Nanobody design against a Paracoccaceae RNA-binding protein

The target was an RNA-binding protein from a Paracoccaceae bacterium, or possibly one domain of it. The nanobody's site spanned loops, strands and a short stretch of helix, with hydrophobic side chains lying among charged ones.

Target sequence: MKELEHCRIDKWLWACRFFKTRSISHKVVEHGKVRLNGRKLRKPSTLLRITDVITLTRGDSVIVVRVLSLPLHRGSAKNSADWYANI

Starting nanobody (VHH): QVQLVESGGGLVQAGGSLRLSCTASGYTSGLRFMAWYRQAPGKERELVAAISRDGNTRYADSVKGRFTISRDNTKNTVSLQMDSLKPEDTAVYYCNATYVYPSGGNAVEFWGQGTQVTVSS

A model of the two together, with the target as the first chain:
């Protein structure tokens, strides 16, 4: 199943609760605030796979996470933390 | 501590099949995904296949359609079915597991010792 192998980065960021809405996640990617495996992204529909590394730039802060799972739905605060690891 | 025990490597002719297995033991409740990597002489270690606790999979392009990763969470075992083997698949295959501690989302990796797969012409 394709859902088992890929997830859109804007959906994933929202599902993992990095951003409050999918619209915010979409805009953040479009504005170049996100890197995937070291490459800056502008396309919010970019597909993620497990093991991928995402870098988020927020003001002076940099957050680096590894994708551990590809959720189908927005998670709770507790469950969503199981889907990535801080590096 | 997590220990990974690999089995199933060996010598096979091109076109043949092998099944690799890796069992995790120890504090396994924090395991998130398990993977197979390989390293051929003179090359960097590369991801072959990975599977998450939730069943998400990833394959290297060079093996997709020929290799199948599977996982039994109750036995903490990951397997790699390798079909239609080619000489370029010759490498040491390593089991890898990613563990996440409950307290902070910090991750640590564990590695097996590796098993040799040799595919002859």

Residues are numbered sequentially along each chain, not by an antibody scheme. In the starting model, the binder's CDR2 lay against target residues R49 to D52, S69 and L70, and also reached L4. CDR1 met target T51, R66, L68 and D82, while CDR3 reached target R66 and N86.

All structures and effects on binding here are computed estimates, presumably reasonable but never measured. Each round mutated the current lead, initially the starting nanobody, and was judged against it. Mutations always refer to the binder.

Round 1. T57Y+R58D was predicted to render the binder far less potent. In CDR2, T57 had made a backbone hydrogen bond with target L4. R58 had rested against target R49 and I50, hydrogen-bonded to T51 and the I50 backbone, and formed a salt bridge with D52. The variant could not be placed reliably on the target. An aspartate facing target D52 may have been repelled, though the two mutations were not separated.

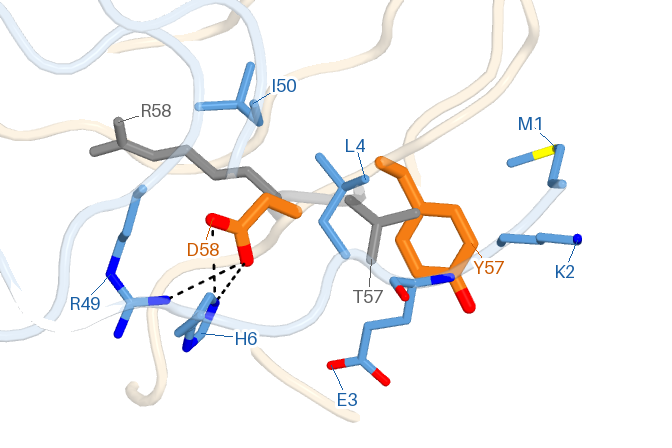
T57Y+R58D near target L4, R49 and I50, with old side chains in gray, new ones in orange and target residues in blue. The close-ups each come from a single predicted structure, whose polar contacts are dashed; the discussion ignores those that don't recur across predictions.

Round 2. The I51V+S52F variant, set against the current lead, was a far weaker predicted binder. In CDR2, I51 had only grazed target I50, while S52 had sat against target I50 and S69. No dependable model of the complex emerged. One possible reading is that a phenyl ring could not fit where the small serine had been.

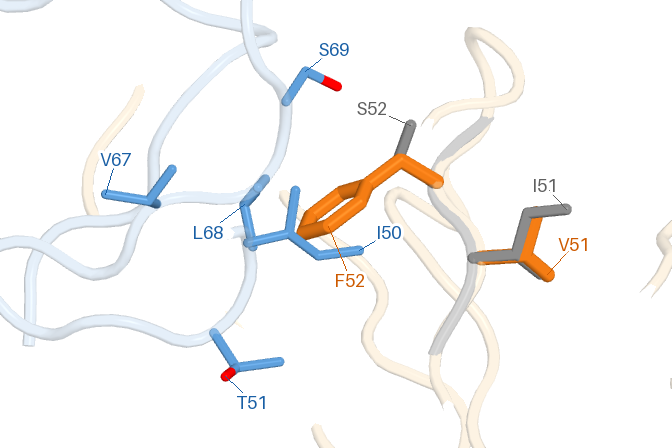
I51V+S52F laid onto the earlier design's pose, with target I50, T51, L68 and S69.

Round 3. Introduced into this binder, T57E was a setback for predicted binding. The backbone hydrogen bond with target L4 survived, but the new carboxylate lay close to target E5. Repulsion between the two glutamates was the likely cost.

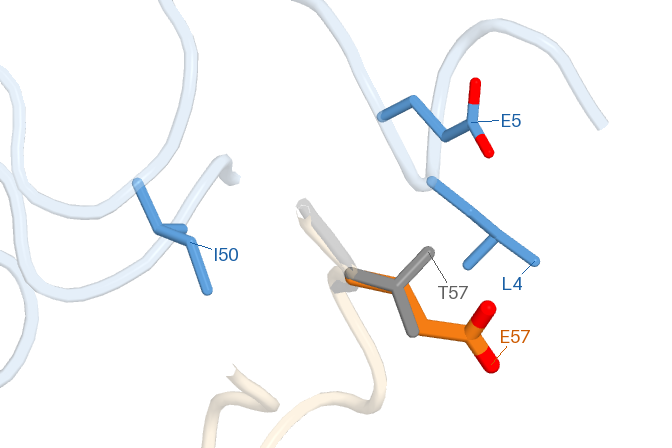
T57E beside target L4, E5 and I50.

Round 4. In this binder, T98I boosted predicted binding, and the variant became the current lead. The CDR3 threonine had hardly reached target L68, whereas isoleucine packed against it, plausibly because a larger, fully nonpolar side chain covers a leucine better. Elsewhere, binder A107 gained contact with target A85, while binder R32 and S52 lost their packing against target L68 and I50, respectively.

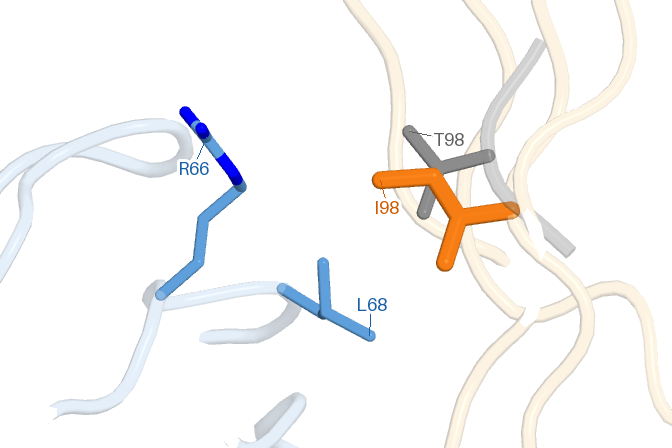
T98I with target R66 and L68.

Round 5. This round looked at R32N+F33L. The predicted call was enhanced binding, and both mutations joined T98I in the current lead. In CDR1, R32 had leaned on target D82; the shorter asparagine hydrogen-bonded to that residue's backbone and packed against target L68. L33 kept the phenylalanine's contacts with target I50 and L68 but gave up T51. Binder R53 gained a salt bridge with target D82, and binder A107 lost its contact with target A85. Smaller side chains may have let the loops settle more favorably, but neither mutation could be credited alone.

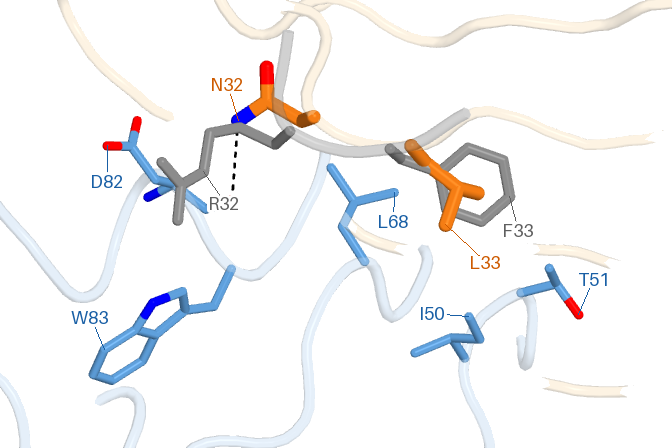
R32N+F33L among target I50, T51, L68 and D82.

Round 6. N32D rendered the binder far less potent in the prediction. The asparagine's packing against target L68 and its bond to the D82 backbone both disappeared, as did the salt bridge from binder R53. Aspartate has nearly the same shape but lacks the amide donor, and its charge probably repelled target D82. A new hydrogen bond from binder N56 to target S69 did not compensate.

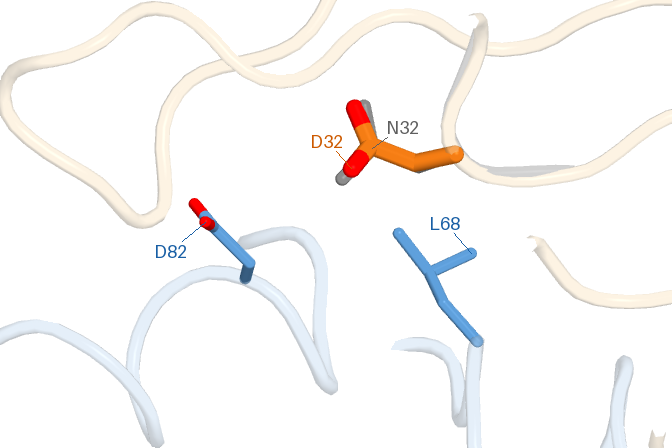
N32D next to target L68 and D82.

Round 7. Set against the current lead, S29T+R53Y was modelled as a far weaker binder. S29 in CDR1 had made no consistent contact, whereas R53 in CDR2 had paired with target D82. The variant's placement was too uncertain to read. Removing that charge pair was a plausible cause, although R53Y was not tested alone.

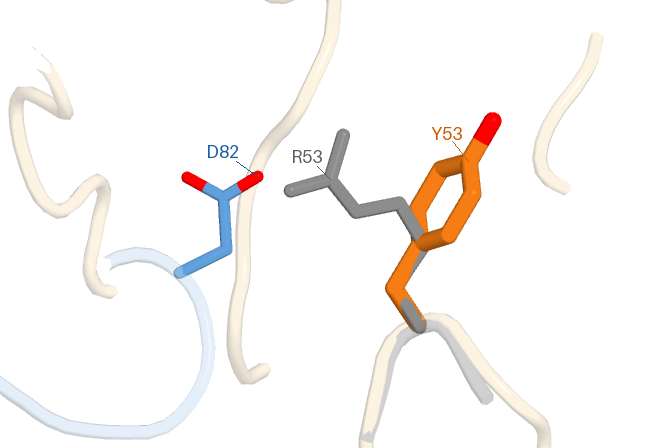
R53Y superimposed on the earlier design's pose, with target D82.

Round 8. Introducing N32Y was a predicted setback for binding. Tyrosine still lay against target L68, and it packed against and hydrogen-bonded to target D82, but the asparagine's bond to the D82 backbone was gone. Binder N56 also gained a hydrogen bond to target S69. The result suggested that a compact amide reaching the backbone suited this spot better than a large ring.

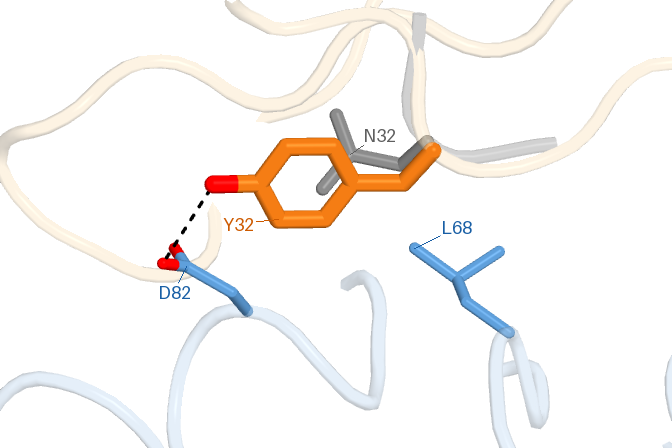
N32Y with target L68 and D82.

Round 9. In this binder, N32H+R58W sharply reduced predicted binding. Histidine behaved much as tyrosine had, touching target L68 and bonding to D82 without the asparagine's backbone link. Tryptophan stayed against target R49 and I50 but made none of the arginine's polar interactions with I50, T51 and D52. Losses at either position could have contributed.

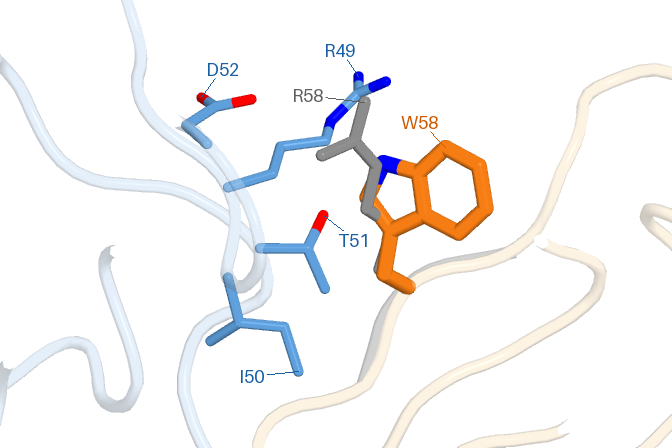
R58W beside target R49, I50, T51 and D52.

Round 10. This round examined R58Y+N106K, and the predicted call was greatly reduced binding. N106 in CDR3 had only brushed target N86, while R58 had been extensively engaged. The variant had no trustworthy bound arrangement. Tyrosine cannot form a salt bridge with target D52, which made R58Y the likelier cause, though an unproven one.

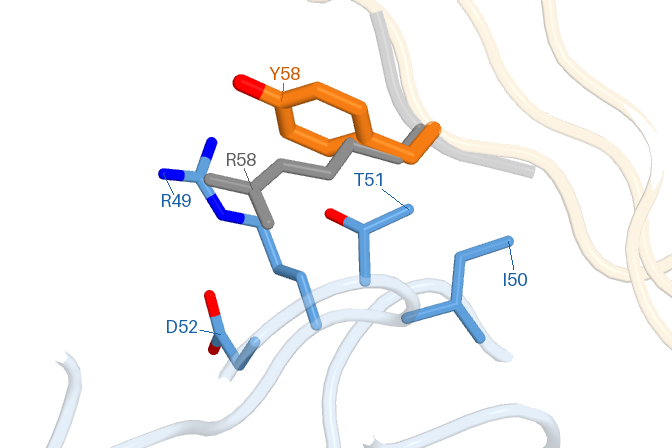
R58Y laid onto the earlier design's pose, with target R49, I50, T51 and D52.

Round 11. V100Y was predicted to render the binder less potent. The CDR3 valine had made only glancing contacts. Tyrosine packed against target L68, A81, D82 and A85 and hydrogen-bonded to the backbones of target A81 and Y84. These seemingly favorable contacts did not explain the result.

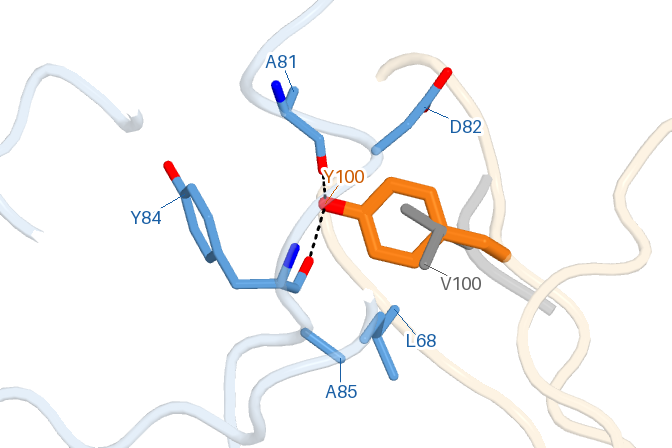
V100Y among target L68, A81, D82, Y84 and A85.

Round 12. The D54G+G105R variant, compared with the current lead, was a weaker predicted binder. In CDR2, glycine removed the hydrogen bond from D54 to target S69. In CDR3, arginine lay against target A81 and Y84 and hydrogen-bonded to Y84, but the backbone bond between G105 and target N86 was lost. Binder L33 also picked up target T51. The gains apparently did not offset the losses, and the cost could not be assigned to one mutation.

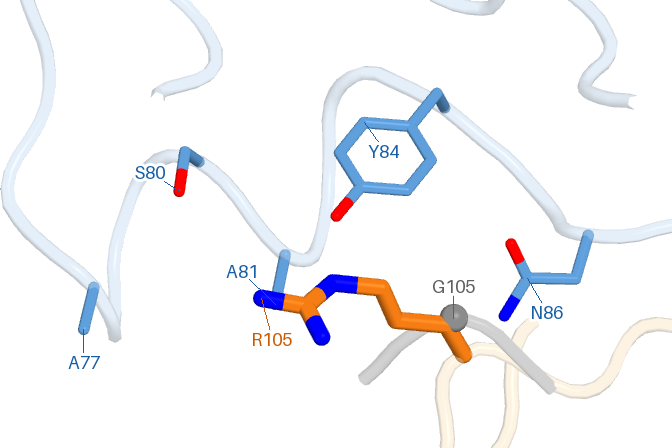
G105R near target A81, Y84 and N86.

Round 13. Introduced into this binder, R58G was a setback for computed binding. Glycine scarcely reached target R49 and I50, and the arginine's hydrogen bonds and salt bridge vanished. Binder Y59 gained a backbone hydrogen bond to target R49 without making up the difference. As a single mutation, this gave the clearest evidence that the R58 side chain contributed, despite lying near the like charge of target R49.

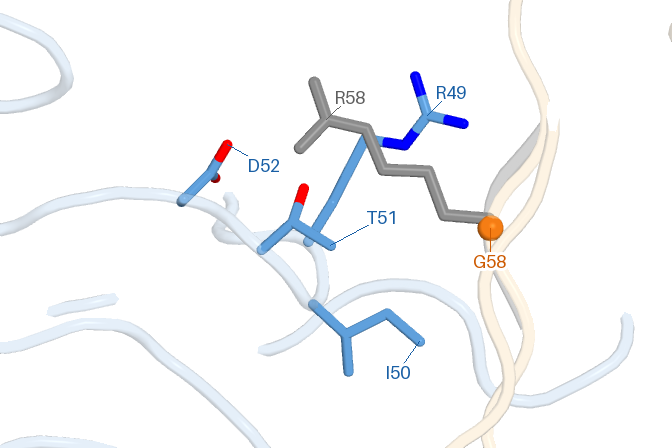
R58G with target R49, I50, T51 and D52.

Round 14. In this binder, L33Y greatly reduced predicted binding. Leucine had bridged target I50 and L68, whereas tyrosine lay against T51 and L68 and no longer packed against I50. Phenylalanine had reached all three in an earlier lead, so the ring alone seemed an insufficient explanation. The added hydroxyl may have fitted poorly on this hydrophobic patch.

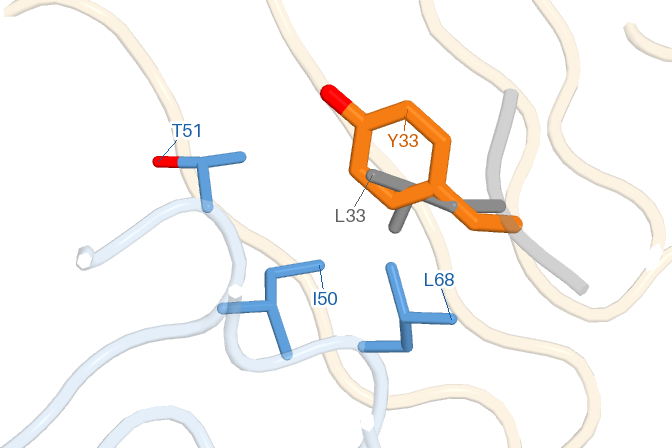
L33Y beside target I50, T51 and L68.

Round 15. This round looked at G105S. The predicted call was essentially unchanged binding, and the current lead kept its glycine. Serine preserved the backbone hydrogen bond with target N86 and added packing and a hydrogen bond with target Y84. There appeared to be room for a small side chain, but no clear benefit from it.

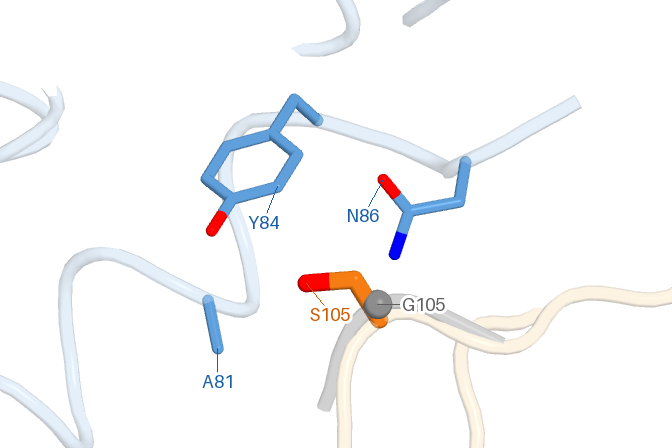
G105S with target A81, Y84 and N86.

Round 16. N56L+R58F rendered the binder far less potent in the model. Leucine kept the asparagine's packing against target I50 and L70 but lost S69 and the hydrogen bond to the L70 backbone. Phenylalanine touched target R49, I50 and T51 without the arginine's polar bonds. Binder L33 and A50 also lost their packing against target I50. Together, the changes suggested that nonpolar contact could not replace CDR2's hydrogen bonds and salt bridge.

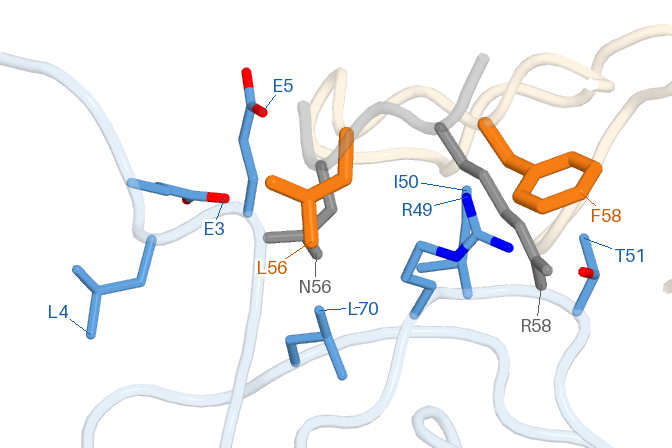
N56L+R58F near target R49, I50, T51 and L70.

Round 17. The V100Y+G104L variant, set against the current lead, was expected to be a far weaker binder. Both original CDR3 residues had touched the target only lightly, G104 at target A81. The prediction did not settle on a reliable complex. The drop exceeded that for V100Y alone, so leucine may have added crowding or restricted a loop shape that glycine allowed.

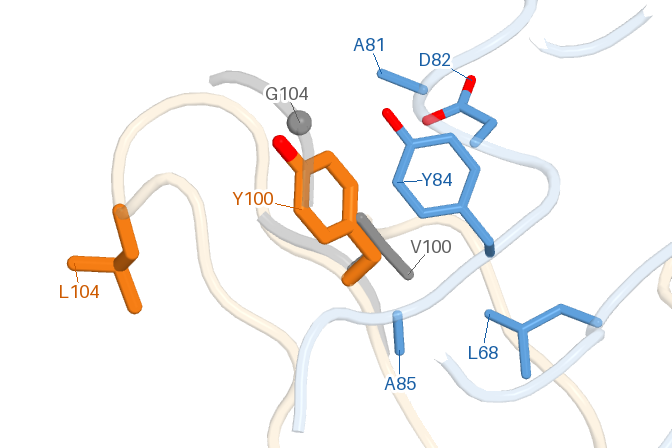
V100Y+G104L overlaid on the earlier design's pose, with target L68, A81, D82, Y84 and A85.

Round 18. Introduced together, P102R+N106R was a roughly neutral change for predicted binding and was not kept. In CDR3, P102 had made no lasting contact; R102 formed a salt bridge with target D82 but also lay against the positively charged target K78. R106 lost the asparagine's faint contact with target N86, and binder G105 lost its backbone bond to that residue. Gains and losses may have cancelled.

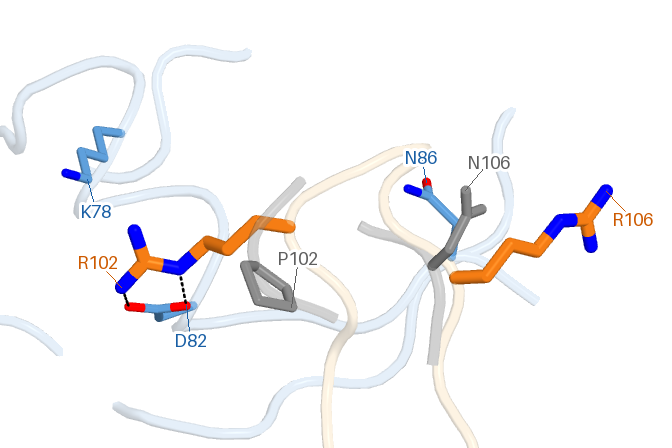
P102R+N106R with target K78, D82 and N86.

Round 19. In this binder, S52G+G105L sharply reduced predicted binding. Glycine gave up the serine's packing against target S69 and only skimmed target I50 and L68. Nearby, binder D54 lost its hydrogen bond to target S69. L105 made just a slight contact with target N86, without the backbone bond. Since that bond had been lost at no net cost in round 18, the disruption around target S69 may have mattered more, though neither mutation was isolated.

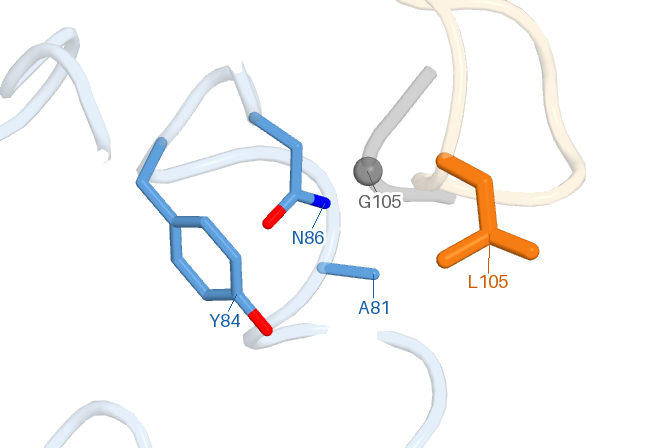
G105L beside target A81, Y84 and N86.

The best design overall was the lead from round 5, carrying R32N+F33L+T98I. It was predicted to bind far better than the starting nanobody, and its interface was modelled with confidence.

Final sequence: QVQLVESGGGLVQAGGSLRLSCTASGYTSGLNLMAWYRQAPGKERELVAAISRDGNTRYADSVKGRFTISRDNTKNTVSLQMDSLKPEDTAVYYCNAIYVYPSGGNAVEFWGQGTQVTVSS

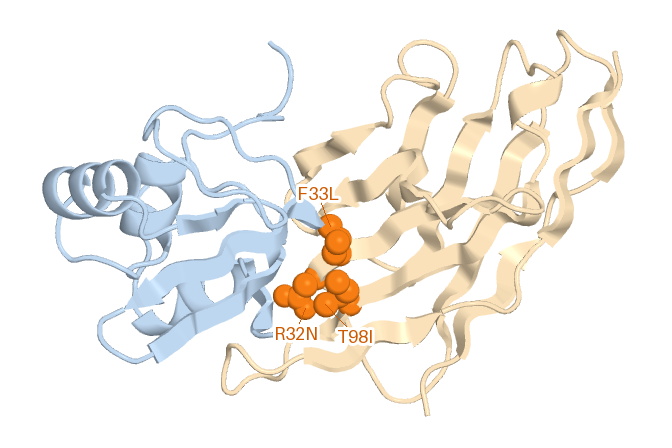
The whole final complex, with the target in pale blue, the binder in pale orange and the side chains of R32N+F33L+T98I as orange spheres.

The predictions favored aliphatic side chains over the target's hydrophobic I50 and L68. Binder I98 covered target L68, binder L33 spanned both, and binder A50 and framework L47 lay against target I50 and T51, respectively. Near target D82, the preferred arrangement was a small, neutral hydrogen-bond donor at binder position 32, with binder R53 supplying the opposite charge.

Elsewhere in CDR2, the predictions favored the original polar residues. Arginine at position 58 was the best supported, combining packing, hydrogen bonds and a salt bridge with target D52; every variant that replaced it fared worse. Binder S52, D54 and N56 engaged target S69 and L70, although the evidence for them came only from paired mutations. In CDR3, position 105 accepted glycine or serine.

The changes to avoid, by these predictions, were acidic residues at binder positions 32 and 57, which faced target D82 and E5, tyrosine at binder positions 32, 33 and 100, and swaps of CDR2's polar side chains for bulky hydrophobic ones. Extra contacts from binder positions 100 to 105 brought no predicted gain in any variant tried.